# Designing a minibinder against a Vibrio JAB domain-containing protein

Target: MFEQEAMREHPNECCAIVYNDKLHITKNAATDKRAAFLIPRLKMLEAYKSNTGLQRVIHSHTMTNEQPSEQDLQGMRSTNCPWSIYSTMTKAWYHSDEDENEGIFPR

Starting binder: QIREDLEELRERAERAKRTGDRKEIRRLAWGYRQFLAAQRTEEDAKEVSEEEEEEIRREALEMLRMLERAQ

Predicted complex (target, then binder):
């Protein structure tokens, strides 16, 4: 579901969040959607006040592979939740909670 | 309703500062940065006027700066 939306939004970054154990694909509220993603204000509030809180951040890269940028790494540290990144170029996923499969021994 | 949600977050932020909960401080700060940077969407516009949004953004910026200093 997210992969299909990410391909449709290309070359804009597609984004989503998980809360209440459900995926919520959102509009990308960034000024430059090809270079960044921002979750819409109302969705951010809903996630933060939900029973589960923010459980996962998901976004796409459209011009690079699925590896996190420095900004992504900062967000991962700040939110203290798993992140997932899908690249519409490589059609591959990065999941921060599966680092042992991807991070130390590159493909 | 958006103001009620923001007041709830304000209370969480003040509590996190008071208790020294650095994980919560960072988490809330990230949320406020997203909130402040996000462009107004059509869905947002149904809930708040542009004038109200400017006021809310100013309040949110104060909260973010408080949280950043508390880290």
């Amino acid at each position: 579901m997210f992969e299909q939306e990410a391909m449709r939004e290309h070359p804009n970054e597609c984004c989503a969040i998980v809360y209440n154990d459900k995926l919520h694909i959102t509009k990308n509220a960034a000024t430059d959607k090809r270079a960044a993603f921002l979750i819409p204000r109302l969705k951010m509030l809903e996630a933060y006040k939900s029973n589960t809180g923010l459980q996962r951040v998901i976004h796409s890269h459209t011009m690079t592979n699925e590896q996190p940028s420095e900004q992504d790494l900062q967000g991962m540290r700040s939110t203290n939740c798993p992140w997932s990144i899908y690249s519409t170029m490589t059609k591959a996923w990065y999941h921060s909670d599966e680092d042992e499969n991807e991070g130390i021994f590159p493909r | 309703q958006i103001r009620e949600d923001l007041e709830e977050l304000r209370e969480r932020a003040e509590r996190a500062k008071r208790t020294g909960d650095r994980k919560e401080i960072r988490r809330l700060a990230w949320g406020y940065r997203q909130f402040l940077a996000a462009q107004r969407t059509e869905e947002d516009a149904k809930e708040v006027s542009e004038e109200e949004e400017e006021e809310i953004r100013r309040e949110a910026l104060e909260m973010l700066r408080m949280l950043e200093r508390a880290q």

All structures and binding outcomes here come from prediction, not measurement.

## Helix 1 and the central loop

Round 1. Would swapping binder Arg12 to Ala and Ala37 to Val likely compromise the hold on the target?

Result: Yes, the predicted hold is far weaker than the starting design's, our first reference. Arg12, in helix 1, hydrogen-bonds to target Tyr48's backbone, which alanine's side chain cannot do. Ala37, in helix 2, rests on target Leu38. The variant cannot be placed reliably, and either swap could be responsible.

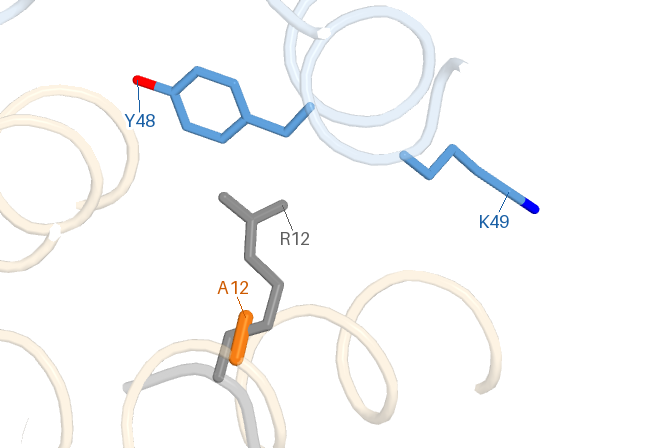
Arg12 to Ala near target Tyr48 and Lys49, with the old side chain gray, the new orange and target residues blue. Dashes in these pictures mark polar contacts in a single prediction; the text follows the consensus of the predictions, so the two can differ.

Round 2. Could binder Ala38 to Val boost binding?

Result: No, predicted binding falls. This loop residue's backbone hydrogen-bonds to target Arg41. Branched valine may crowd the loop, though its position is too uncertain to tell.

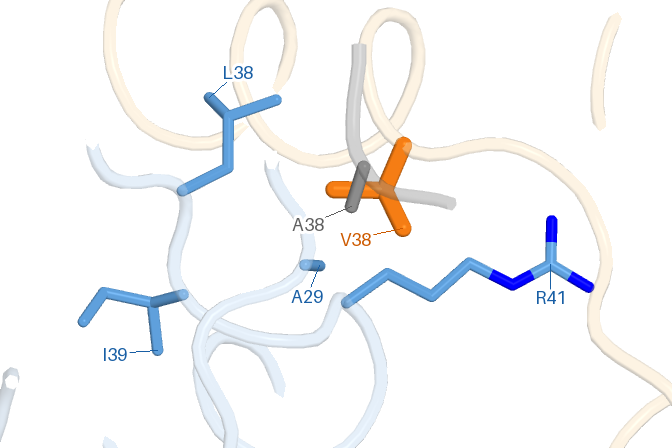
Ala38 to Val near target Ala29, Leu38, Ile39 and Arg41.

Round 3. What is your best estimate: does binder Asp5 to Phe strengthen, weaken or preserve binding?

Result: It greatly weakens it, by this prediction. Asp5, in helix 1, forms a salt bridge with target Lys49. No dependable complex emerges, plausibly because phenylalanine cannot pair with that charge.

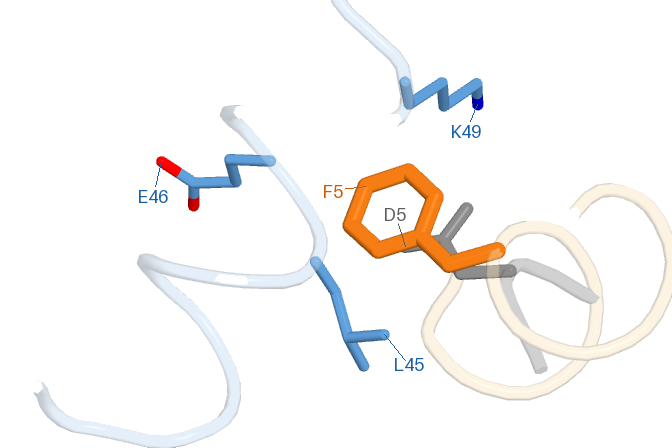
Asp5 to Phe near target Leu45, Glu46 and Lys49.

Round 4. Could binder Ala38 to Ser give a tighter hold?

Result: No, the predicted hold is much looser. The arrangement that bonded to target Arg41 is no longer modelled with confidence. Serine is small, so bulk alone seems an unlikely explanation; the loop may also dislike polarity here.

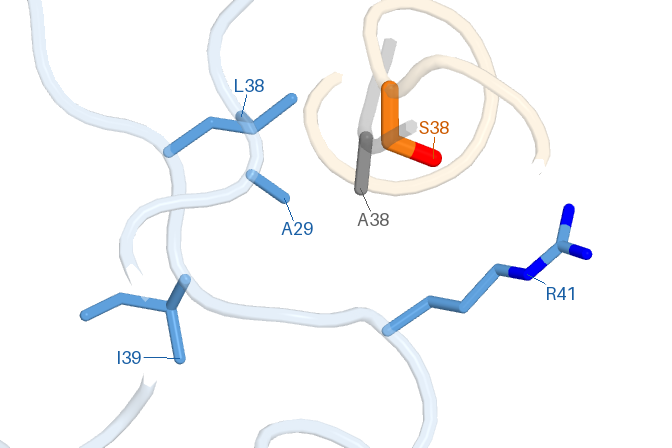
Ala38 to Ser near target Ala29, Leu38, Ile39 and Arg41.

## Around target Arg41 and Leu42

Round 5. Would binder Glu43 to Leu likely compromise the hold?

Result: Yes, severely, according to the prediction. Glu43, in helix 3, only grazes target Leu42, and the variant has no reliable placement. So faint a contact does not explain the loss.

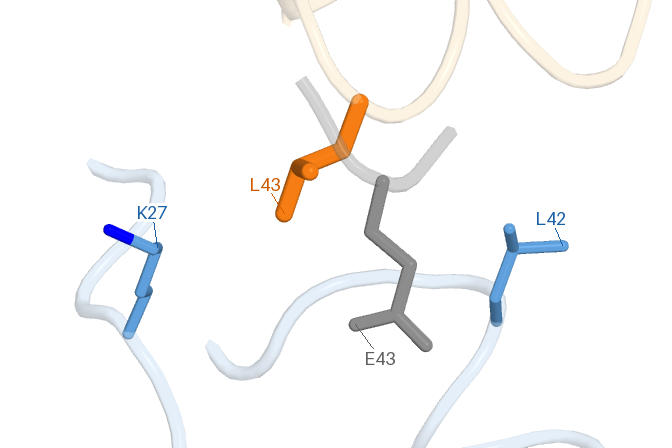
Glu43 to Leu near target Lys27 and Leu42.

Round 6. Could binder Arg57 to Glu boost binding?

Result: Yes, predicted binding rises greatly, and this becomes the reference. Arg57, in helix 4, puts a positive charge near target Arg41. Glutamate instead lies against Arg41 and forms a salt bridge, apparently turning repulsion into attraction.

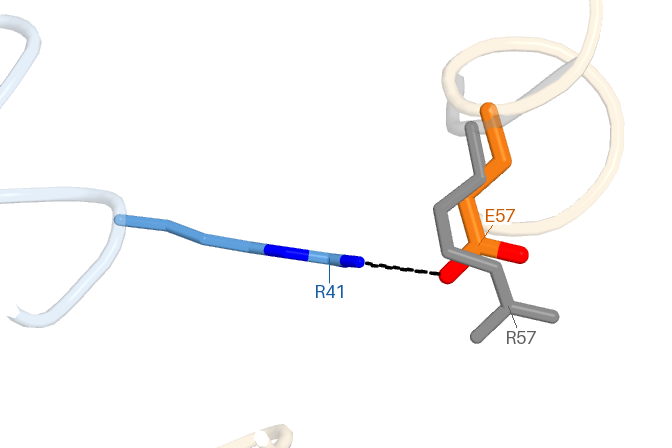
Arg57 to Glu beside target Arg41.

## Helix 2 and the loop beyond it

Round 7. Do binder Gly31 to Leu and Gln39 to Pro together strengthen, weaken or preserve binding?

Result: They weaken it greatly, by this prediction. Gly31's backbone, in helix 2, hydrogen-bonds to target Tyr48. Loop residue Gln39 pairs backbones with target Ala29, touches Ala30 and Thr31, and bonds to Lys33. Proline lacks a backbone NH and could disrupt this, but without a trustworthy complex neither swap can be singled out.

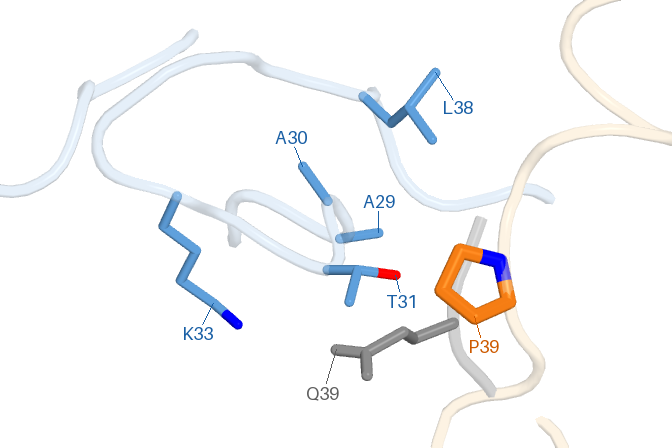
Gln39 to Pro near target Ala29, Ala30, Thr31, Lys33 and Leu38.

Round 8. Could binder Thr41 to Val give a tighter hold?

Result: No, the predicted hold stays similar, and the reference stands. Thr41, in the loop, rests on target Pro40, whereas valine only brushes Ala29, Thr31 and Leu38. Binder Ala38 gains contacts while Phe35 and Gln39 lose backbone bonds, perhaps an even trade.

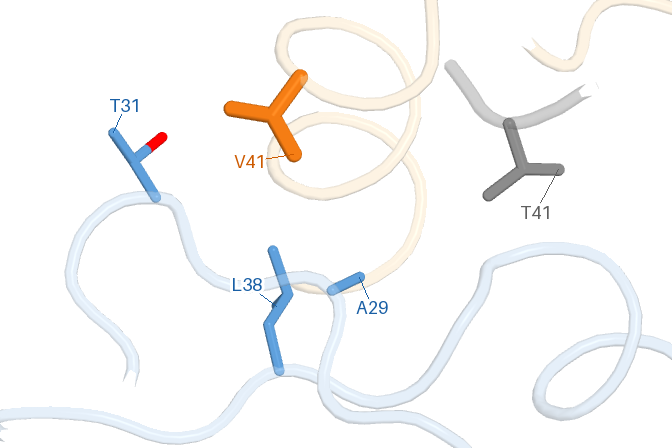
Thr41 to Val near target Ala29, Thr31 and Leu38, with the old binder overlaid on the new pose.

Round 9. Would binder Gly31 to Phe likely compromise the hold?

Result: Unlikely; the predicted hold tightens, making this the reference. Glycine offers only its backbone bond to target Tyr48, while phenylalanine nestles against Met44, Leu45 and Tyr48. Covering this hydrophobic patch probably outweighs losses nearby, including binder Phe35's bond to target Arg41.

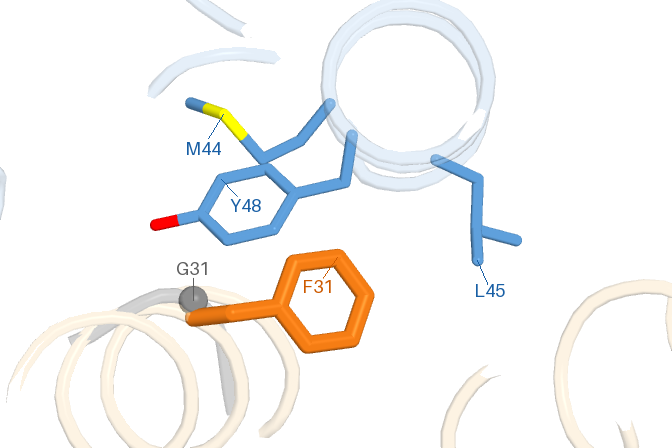
Gly31 to Phe beside target Met44, Leu45 and Tyr48.

Round 10. Could binder Ala38 to Val and Ala60 to Leu boost binding?

Result: No, predicted binding falls. Valine keeps alanine's contacts with target Leu38 and Arg41 and reaches Ala29, but neighboring Gln39 loses its backbone bond to Ala29. Position 60, in helix 4, has no lasting target contact either way. Valine is the likelier cause, given round 2.

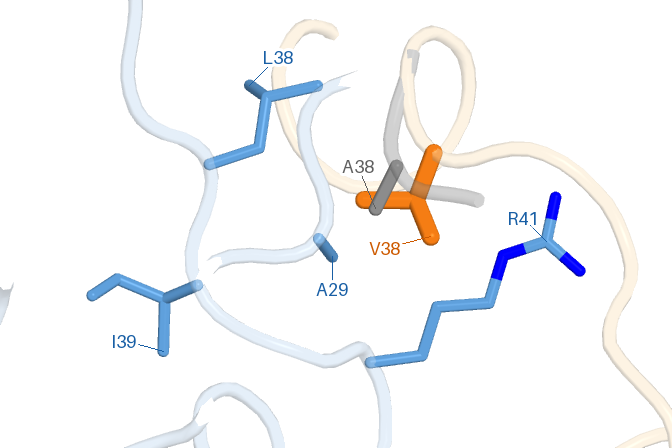
Ala38 to Val near target Ala29, Leu38, Ile39 and Arg41.

## Along helix 4

Round 11. Does binder Glu68 to Arg strengthen, weaken or preserve binding?

Result: It roughly preserves it, by this prediction, and is not kept. Neither side chain steadily meets the target, which may be why this charge reversal matters so little.

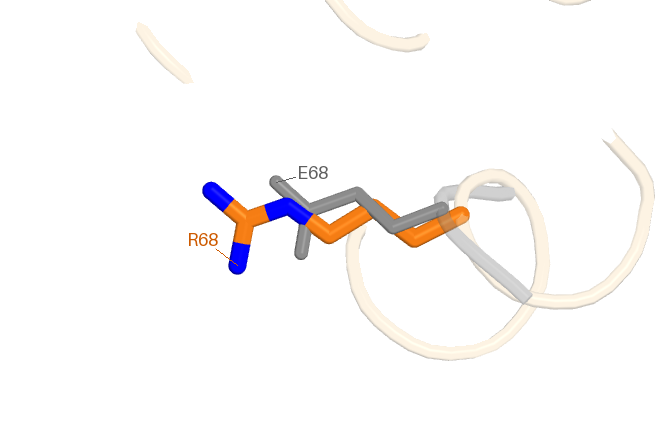
Glu68 to Arg, with no target residue close enough to draw.

Round 12. Could binder Met63 to Ile give a tighter hold?

Result: No, the predicted hold is similar, so methionine stays. Neither hydrophobic residue makes a lasting target contact, and binder Leu9 slipping off target Leu45 appears to cost little.

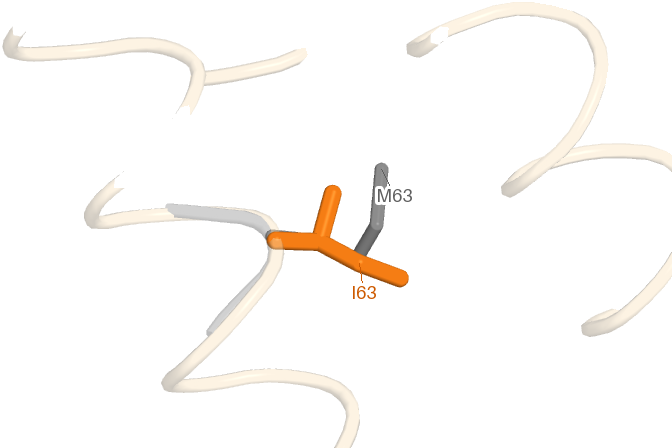
Met63 to Ile, with no target residue close enough to draw.

## Across the interface

Round 13. Would binder Lys23 to Ile and Arg40 to Trp likely compromise the hold?

Result: Unlikely; the predicted hold tightens, and both swaps enter the reference. In helix 2, Lys23 skims target Ser78 and Asn80, whereas isoleucine settles against Asn80. In the loop, Arg40 brings positive charge near target Arg41, whereas tryptophan lies on Arg41 and Leu42. Less repulsion and closer packing may both help, but the swaps are not tested separately.

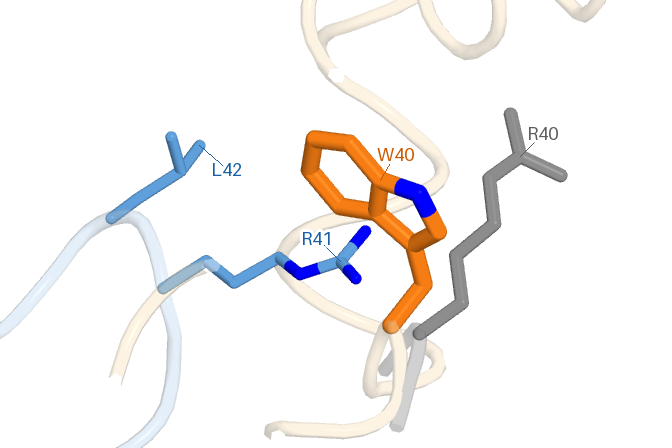
Arg40 to Trp beside target Arg41 and Leu42.

Round 14. Could binder Ile2 to Met and Ile23 to Arg boost binding?

Result: No, predicted binding stays about level, and neither is kept. Methionine, in helix 1, adds target Leu45 to isoleucine's Leu42 contact, and Arg23 still meets Asn80. Binder Trp40 loses touch with Leu42, however, so gains and losses may cancel.

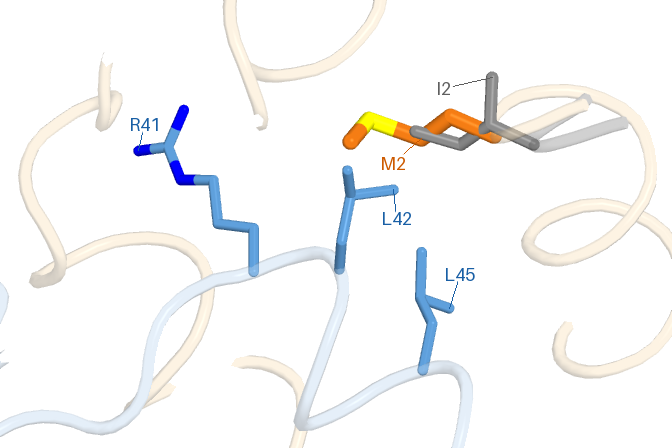
Ile2 to Met near target Arg41, Leu42 and Leu45.

Round 15. Does binder Ala38 to Met strengthen, weaken or preserve binding?

Result: It greatly weakens it, by this prediction. Alanine sits against target Leu38 and bonds through its backbone to Arg41; methionine yields no convincing complex. Alongside valine and serine, this suggests a snug site suited to a small, nonpolar side chain.

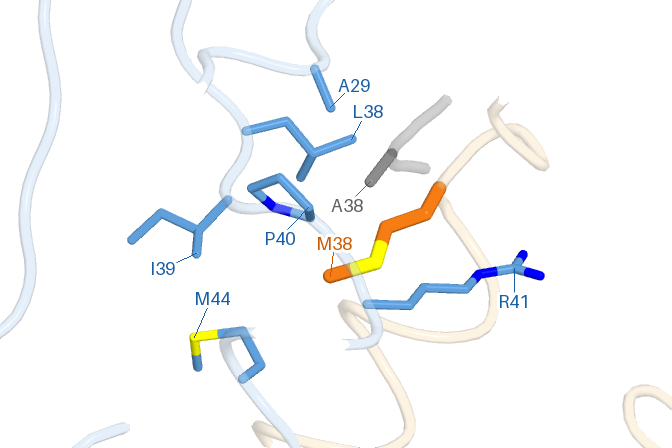
Ala38 to Met near target Ala29, Leu38, Ile39, Pro40, Arg41 and Met44.

Round 16. Could binder Phe31 to Leu and Glu43 to Arg give a tighter hold?

Result: No, the predicted hold is far looser. Leucine touches the same target Met44, Leu45 and Tyr48, though perhaps less fully than the ring. Glu43 has no steady contact, while arginine approaches the like-charged target Lys43. Either swap could hurt; since leucine at 43 also fared badly, losing glutamate may itself matter.

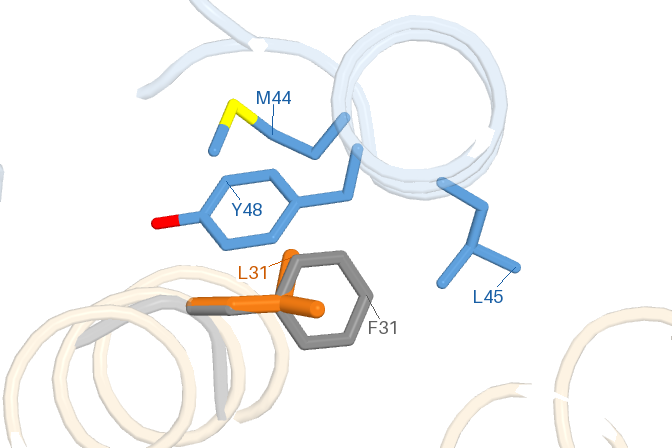
Phe31 to Leu beside target Met44, Leu45 and Tyr48.

## What this target wants

The best design comes from round 13 and carries Lys23 to Ile, Gly31 to Phe, Arg40 to Trp and Arg57 to Glu. Its interface is modelled confidently, and its predicted binding far exceeds the start's.

Final binder: QIREDLEELRERAERAKRTGDRIEIRRLAWFYRQFLAAQWTEEDAKEVSEEEEEEIEREALEMLRMLERAQ

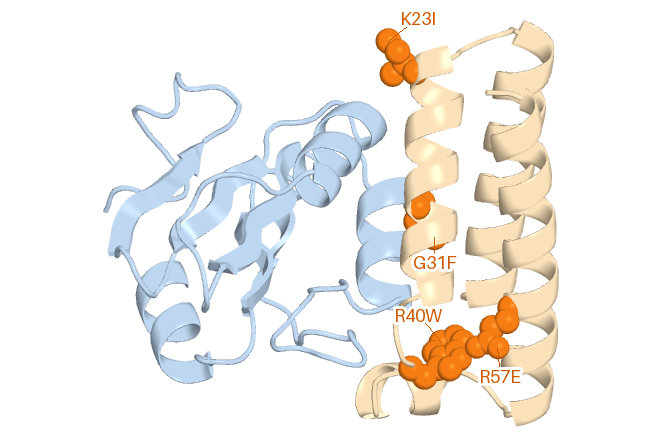
The final complex, with the target pale blue, the binder pale orange and changed side chains as orange spheres.

The predictions favor acidic partners for the target's positive residues: binder Glu57 for Arg41, and Asp5 for Lys49. They also favor an aromatic ring at binder position 31 over target Met44, Leu45 and Tyr48. Trp40, against target Arg41 and Leu42, is favored together with Ile23, against Asn80.

Binder Arg27 and Trp30, never varied, carry the modelled interface around target Ser78 and Thr79. Arg12's bond to target Tyr48 and Gln39's to Ala29 look worth keeping, though each residue is changed only in a paired swap.

The predictions discourage positive charge near target Arg41 and replacing binder Ala38 or Glu43. The swaps at binder positions 63 and 68, away from the interface, offer no predicted gain.